# Nanobody substitutions against ribosomal protein uS17

The target is small ribosomal subunit protein uS17 from Syntrophotalea carbinolica.

Target sequence: MSKIRGNRKTRVGVVISDKMDKTVVVKVDQMVKHPIYKKYIKRRVTFKAHDEENRCNVGDKVSVVETRPLSRDKRWRVREILEKNVIL

Starting nanobody (numbered sequentially, like the target): QVQLVESGGGLVQAGGSLRLSCAASGYTDSIAQMGWYRQAPGKERELVAGISLSRGTTYYADSVKGRFTISRDNAKNTVYLQMNSLKPEDTAVYYCAARLYFDPDGAYWGQGTQVTVSS

The two are predicted to dock like this:
């Protein structure tokens, strides 16, 4: 049976760690509805994303796309570096 | 907290060389990148060179490529800027800067070291 893929989730975030080989930690702001106050608030989440070529550095703005699990806690990969953010 | 101390500035004739040092202290394991900026009188501070401490990748402004080299001491939290073929337009206060993991929007700065290149 052939597998037909639906629309993969994408997110935009900032790289906050590049210590690991082929893996970066990305911070993404999400808008979530507060269960008590019923208002949307900004919530920060972090997750690991695959960076096969080790191209990302801390501070870079990146686009990531959801993938099949690459490890127990890595389900994203870097699709594109949107901005290189050298210390200014 | 991270503290940065620059050294190695001074007066040198055009065509000469200087080596700047920046020693980091405090929570140095939290440093992701270090770099050098400079500010000449009447100009805005500009990035000169940078290095990722995790990956070793380097950056150079076009105006210094081929003349300046950034490097890191393997045993210490110290970065160096080797400045060769110096020109009068390199005259500036040179500042060390550091960016931390998990706080990429901010930078820590040293107090600066004067480099003066005379004709």
């Amino acid at each position: 049976m052939s597998k037909i893929r639906g629309n993969r989730k994408t997110r935009v975030g900032v790289v906050i760690s590049d210590k690991m080989d082929k893996t970066v930690v990305v911070k993404v702001d999400q808008m979530v509805k507060h269960p008590i106050y019923k208002k949307y608030i900004k919530r920060r989440v972090t997750f690991k994303a695959h960076d096969e070529e080790n191209r990302c550095n801390v501070g870079d703005k990146v686009s990531v796309v959801e993938t099949r699990p690459l490890s127990r806690d890595k389900r994203w990969r870097v699709r594109e570096i949107l901005e290189k953010n050298v210390i200014l | 907290q991270v503290q940065l101390v620059e050294s190695g500035g001074g007066l040198v004739q055009a065509g000469g060389s200087l080596r700047l040092s920046c020693a980091a202290s405090g929570y140095t394991d939290s440093i992701a990148q270090m770099g050098w900026y400079r500010q000449a009188p009447g100009k805005e501070r500009e990035l000169v060179a940078g290095i990722s401490l995790s990956r070793g990748t380097t950056y150079y402004a076009d105006s210094v490529k081929g003349r300046f080299t950034i490097s890191r001491d393997n045993a210490k939290n110290t970065v160096y800027l080797q400045m060769n073929s110096l020109k009068p337009e390199d005259t500036a206060v040179y500042y060390c800067a550091a960016r931390l993991y998990f706080d990429p929007d901010g930078a820590y700065w040293g107090q600066g070291t004067q480099v003066t290149v005379s004709s």

Every structure here, and every gain, loss or lack of change in binding, is a computed prediction rather than a measurement.

## Arg99→Ile

Arg99→Ile, in CDR3 of the starting design, is predicted to weaken binding. The arginine hydrogen-bonds to the target's Val58 backbone and Asn85 and lies against its Val58 and Ile87. Isoleucine keeps only the Ile87 contact. Binder Pro104 now reaches target Val58, but this apparently cannot replace the hydrogen bonds of a long, polar side chain.

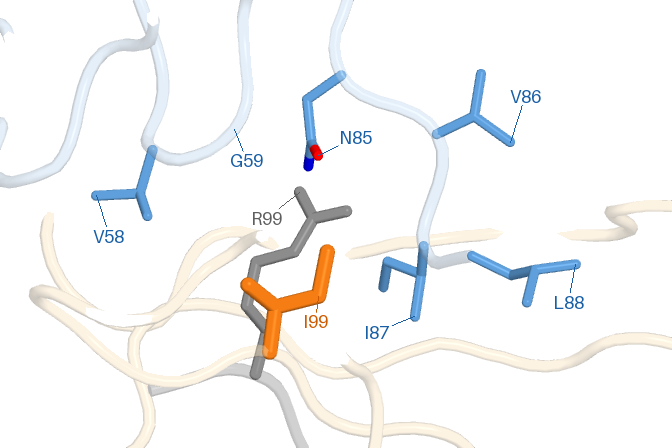
Arg99→Ile near target Val58, Asn85 and Ile87, with the old side chain in gray, the new one in orange and target residues in blue. Here and below, any dashes link polar atoms that lie close in one sampled model; a bond that most other predictions lack is treated as absent in the text.

## Ser52→Tyr + Ser54→Gly

With these CDR2 substitutions in the starting design, predicted affinity decreases sharply. Tyr52 improves on the serine's marginal contacts, resting against target Asn57 and hydrogen-bonding to the target's Asn85 backbone. Gly54, however, has no hydroxyl and gives up the hydrogen bond to target Asp18. Binder Gln33 also loses its bond to the target's Val58 backbone. The lost bonds are a plausible cause, although this design cannot separate the substitutions.

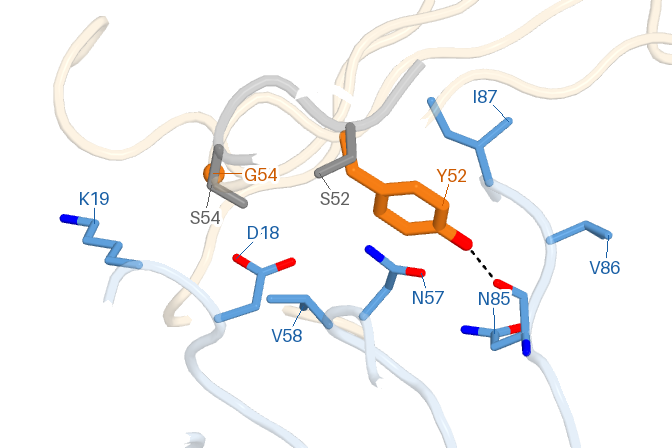
Ser52→Tyr + Ser54→Gly beside target Asp18, Asn57 and Asn85.

## Arg99→Ile + Phe102→Tyr

This CDR3 pair is predicted to bind worse than the starting design. Ile99 sits against target Asn85, Val86 and Ile87 but again makes none of the arginine's hydrogen bonds. Tyr102 behaves like the phenylalanine, pairing backbones with target Ile16 and covering that residue and its neighbor Ser17. The added hydroxyl finds no partner on the target, so the loss probably comes from position 99.

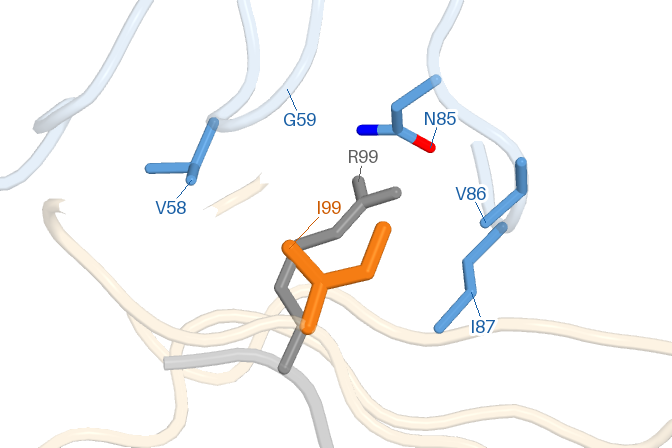
Arg99→Ile near target Val58 and Asn85 through Ile87.

## Met34→Val + Ser52→Tyr

Combining these CDR1 and CDR2 substitutions is predicted to be advantageous, and both are carried forward. Met34 only grazes target Ile87, and Val34 has no stable target contact. The ring of Tyr52 spans target Asn57 and Val86, a surface the small serine leaves largely uncovered.

Nearby, binder Gln33 switches its hydrogen bond from the target's Val58 backbone to that of Val86. Binder Arg55 gains a bond to the target's Met20 backbone, while binder Tyr37 loses one to the target's Ile87 backbone. The aromatic contact is a likely contributor, but an indirect effect of Val34 is also possible.

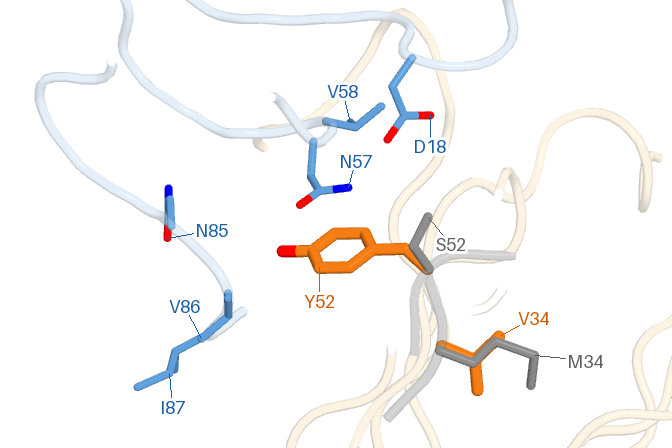
Met34→Val + Ser52→Tyr with target Asn57, Val86 and Ile87.

## Tyr101→Val + Pro104→Thr

These CDR3 substitutions are predicted to be very damaging relative to the best design so far. Tyr101 normally lies across target Ser17, Lys19 and Val58, and Pro104 rests on the target's strand at Val14 and Ile16. The variant cannot be placed reliably on the target, so its contacts are unknown. Losing a broad ring and a loop-stiffening proline together may leave CDR3 poorly matched to this strand.

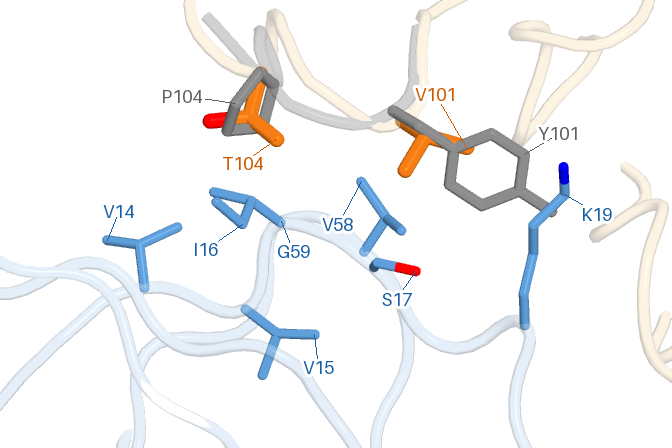
Tyr101→Val + Pro104→Thr laid onto the earlier design's pose, near target Val14, Ile16, Ser17, Lys19 and Val58.

## Ala107→Leu

Ala107→Leu in CDR3 is predicted to bind much worse than the best design so far. Alanine just brushes the target's terminal Leu88, whereas leucine packs against it. Despite this hydrophobic pairing, binder Gln33 and Tyr52 lose their contacts with target Val86, and binder Ser54 loses its hydrogen bond to target Asp18. The extra bulk seems to shift the interface as a whole.

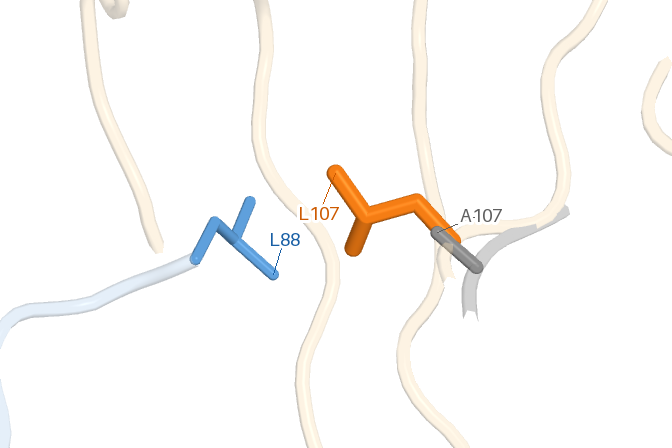
Ala107→Leu beside target Leu88, with the old binder laid onto the new pose.

## Gln33→Trp + Asp105→Trp

Predicted affinity decreases when these tryptophans enter CDR1 and CDR3. Trp33 exchanges the glutamine's hydrogen bond to the target's Val86 backbone for packing on the same residue. Trp105 covers target Val14 and Lys27, where the aspartate only skims the lysine. Hydrogen bonds form elsewhere, but those from binder Tyr37 to the target's Leu88 backbone and from binder Ser54 to target Asp18 disappear. The added surface may not repay the disturbance to existing polar contacts.

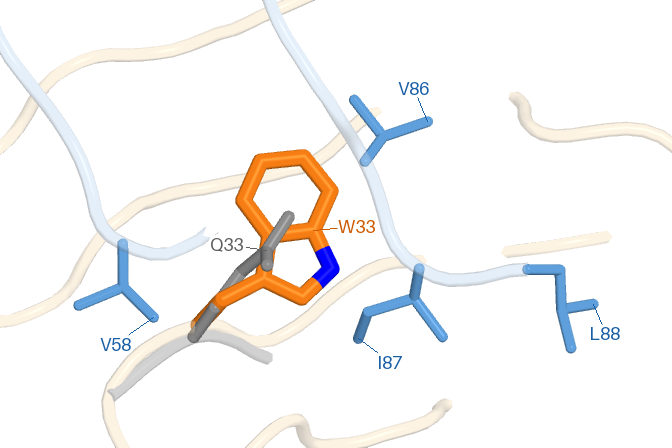
Gln33→Trp near target Val58 and Val86 through Leu88.

## Ser54→Gly

Made alone in the best design so far, Ser54→Gly is predicted to weaken binding. Serine both touches and hydrogen-bonds to target Asp18, while glycine hardly reaches it. Further away, binder Arg99 loses its bonds to the target's Val58 and Asn85 backbones. A small hydroxyl suits the aspartate's carboxylate and may help hold the pose, which could explain part of the earlier loss with Ser52→Tyr + Ser54→Gly.

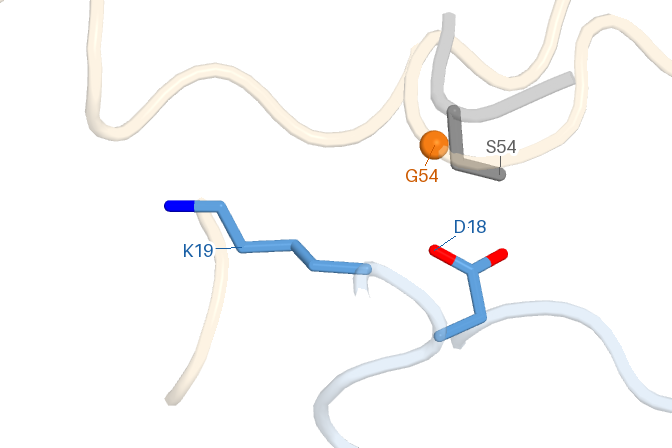
Ser54→Gly next to target Asp18 and Lys19.

## Ala107→Gly

Ala107→Gly is predicted to strengthen binding and is carried forward. The alanine's faint contact with target Leu88 vanishes, and the binder's framework Leu47 gains contact with target Ile87. Together with the leucine result, this suggests that the target's tail fits best when position 107 leaves it room. Glycine's backbone flexibility may also help.

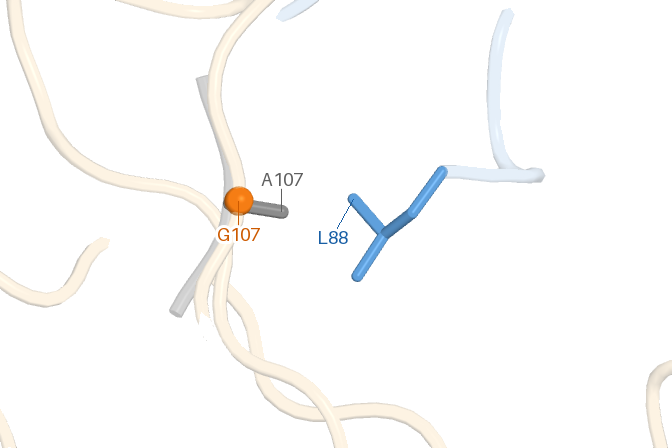
Ala107→Gly beside target Leu88.

## Ala97→Leu + Arg99→His

This CDR3 pair is predicted to be strongly damaging compared with the new best design. Ala97 touches target Leu88, but the larger leucine holds no target contact. Arg99 by now hydrogen-bonds to the backbones of target Val58, Asn85 and Ile87, whereas His99 only grazes the isoleucine. Binder Gln33 loses its bond to target Val86 as well. Histidine is probably too short to bridge these segments, though Leu97 may share responsibility.

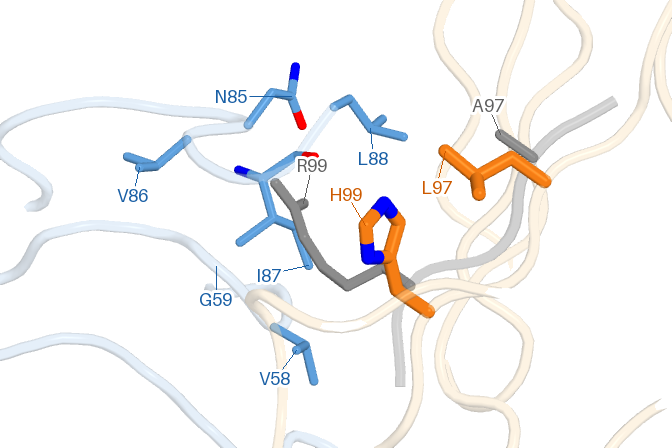
Ala97→Leu + Arg99→His among target Val58, Asn85, Ile87 and Leu88.

## Asp29→Asn + Arg99→Asp

Predicted affinity decreases steeply with these CDR1 and CDR3 substitutions. Position 29 stays at the fringe of target Lys19 with either residue. Asp99 retains contact with target Leu88 but none of the arginine's hydrogen bonds, and binder Gln33 and Tyr37 also lose their bonds to the target's tail. A short carboxylate cannot donate hydrogen bonds to backbone carbonyls, which makes Asp99 the likelier cause.

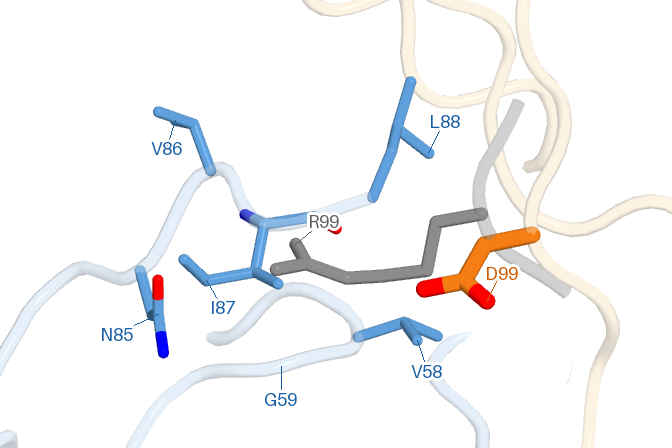
Arg99→Asp near target Val58 and Asn85 through Leu88.

## Gly50→Ala + Thr58→Ile

With both CDR2 substitutions, the nanobody is predicted to bind better, and it becomes the best design so far. Ala50 adds a light touch on target Val86 where glycine has none. Binder position 58 has no stable target contact as either threonine or isoleucine.

The larger changes are indirect. Binder Leu47 packs on target Val86, and binder Arg55 gains a salt bridge to target Asp51 and a hydrogen bond to the target's Thr23 backbone, although binder Tyr37 stops packing on target Leu88. The pair may seat CDR2 more favorably, but neither substitution can be credited alone.

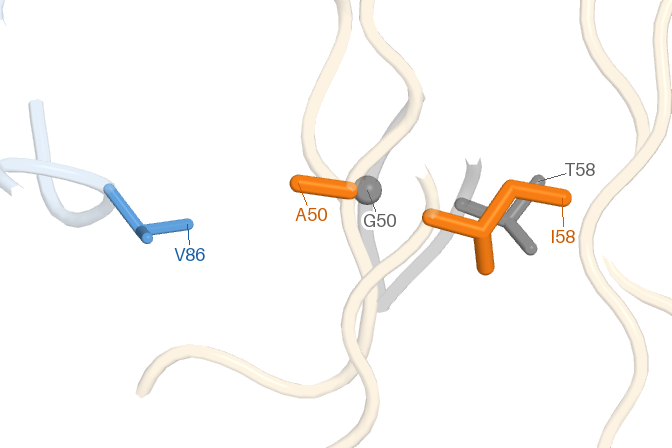
Gly50→Ala + Thr58→Ile with target Val86.

## Ser54→Ile + Arg99→Lys

This CDR2 and CDR3 combination is predicted to weaken binding severely. No trustworthy pose emerges, so only the former contacts offer clues. Isoleucine cannot replace the serine's hydrogen bond to target Asp18. Lysine keeps the positive charge but lacks the broad guanidinium group with which arginine can reach target Val58, Asn85 and Ile87 at once. Either substitution, or both, could be responsible.

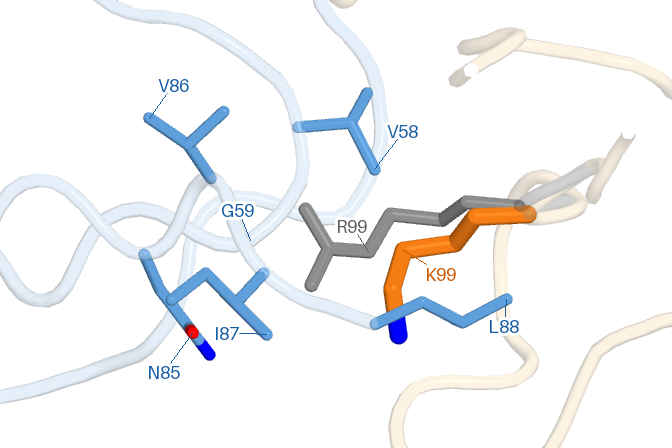
Arg99→Lys laid onto the earlier design's pose, near target Val58, Asn85 and Ile87.

## Asp29→Gly

Asp29→Gly in CDR1 is predicted to be tolerated, with no clear gain, and is not kept. Both residues make only glancing contact with target Lys19. The aspartate's charge appears to add little, which supports the reading that Asp99 drives the loss in Asp29→Asn + Arg99→Asp.

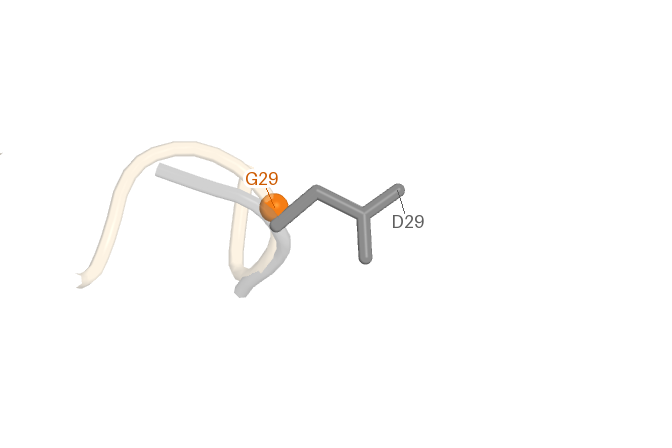
Asp29→Gly, with no target residue close enough to be drawn.

## Tyr52→Ile

The design with Tyr52→Ile in CDR2 is predicted to bind worse than the best so far. Isoleucine still touches target Asn57, but the surroundings rearrange. Binder Gln33 returns from the target's Val86 backbone to that of Val58, and binder Arg55 loses its links to target Thr23 and Asp51. The tyrosine ring may therefore position its neighbors in a way that a branched aliphatic side chain does not.

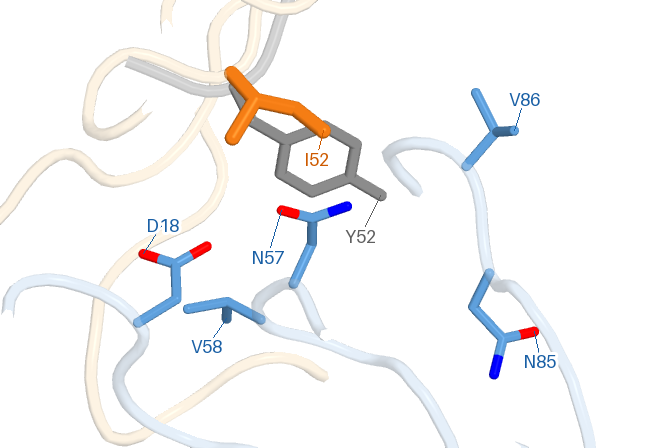
Tyr52→Ile near target Asn57, Val58 and Val86.

## Tyr101→Ser

Tyr101→Ser in CDR3 causes a large decrease in predicted affinity. The tyrosine's broad contact with target Ser17, Lys19 and Val58 shrinks to faint touches on target Ile16, Lys19 and Val58, and small gains elsewhere do not compensate. Serine keeps a hydroxyl but has no ring, so the aromatic surface is probably what matters. This also fits the result for Tyr101→Val + Pro104→Thr.

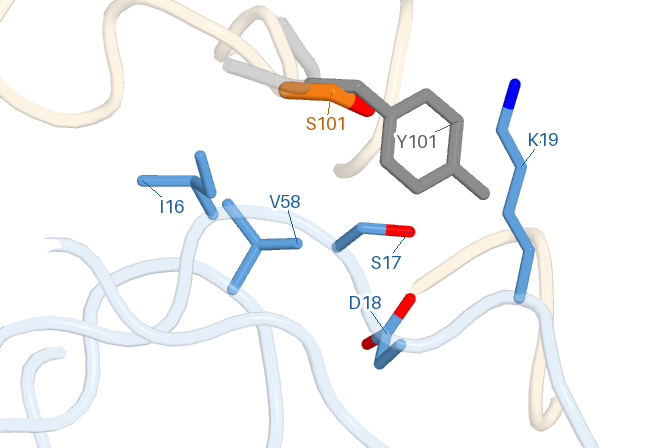
Tyr101→Ser facing target Ile16, Ser17, Lys19 and Val58.

## Gly106→Asn

Gly106→Asn in CDR3 leaves predicted affinity about the same and is not carried forward. Both residues sit at the margin of target Leu88, and the only new contact is between binder Pro104 and target Val58. This position seems to have room for a modest polar side chain without benefiting from it.

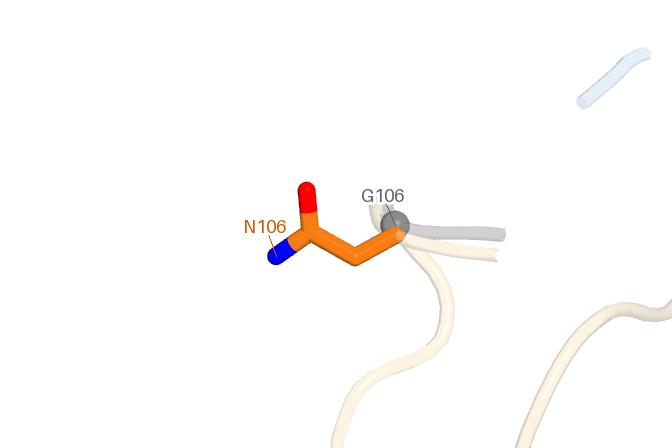
Gly106→Asn, with no target residue near enough to be shown.

## The best design and what the target favors

The best design overall carries Met34→Val + Gly50→Ala + Ser52→Tyr + Thr58→Ile + Ala107→Gly. It is predicted to bind far better than the starting nanobody, and its interface is modelled with confidence.

Final sequence: QVQLVESGGGLVQAGGSLRLSCAASGYTDSIAQVGWYRQAPGKERELVAAIYLSRGTIYYADSVKGRFTISRDNAKNTVYLQMNSLKPEDTAVYYCAARLYFDPDGGYWGQGTQVTVSS

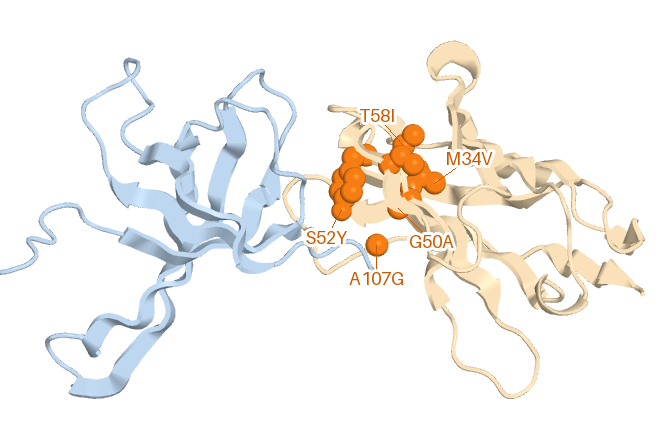
The whole final complex, with the target in pale blue, the binder in pale orange and side chains that differ from the start as orange spheres.

The predictions favor a binder that ties the target's Asn85–Leu88 tail to its Val58 loop through hydrogen bonds to the backbone. Arginine at binder position 99 is central, and every design that replaces it fares worse. Binder Gln33 and Tyr37 add further backbone bonds, while binder Leu47, Tyr59 and Trp109 cover the tail's hydrophobic side chains.

Along the target's Ile16–Lys19 stretch, the predictions favor a broad aromatic at binder position 101, with Phe102 pairing backbones and Pro104 packing alongside. The target's acidic Asp18 and Asp51 suit the binder's small hydroxyl at 54 and arginine at 55, the latter never varied here. Over target Asn57, tyrosine at binder position 52 is preferred to isoleucine.

The predictions argue against replacing these hydrogen-bond donors with hydrophobic groups, shrinking Tyr101, or adding bulk at binder position 107, where glycine does best beside the target's tail. Binder positions 29 and 106 accept the single substitutions tried but gain nothing from them.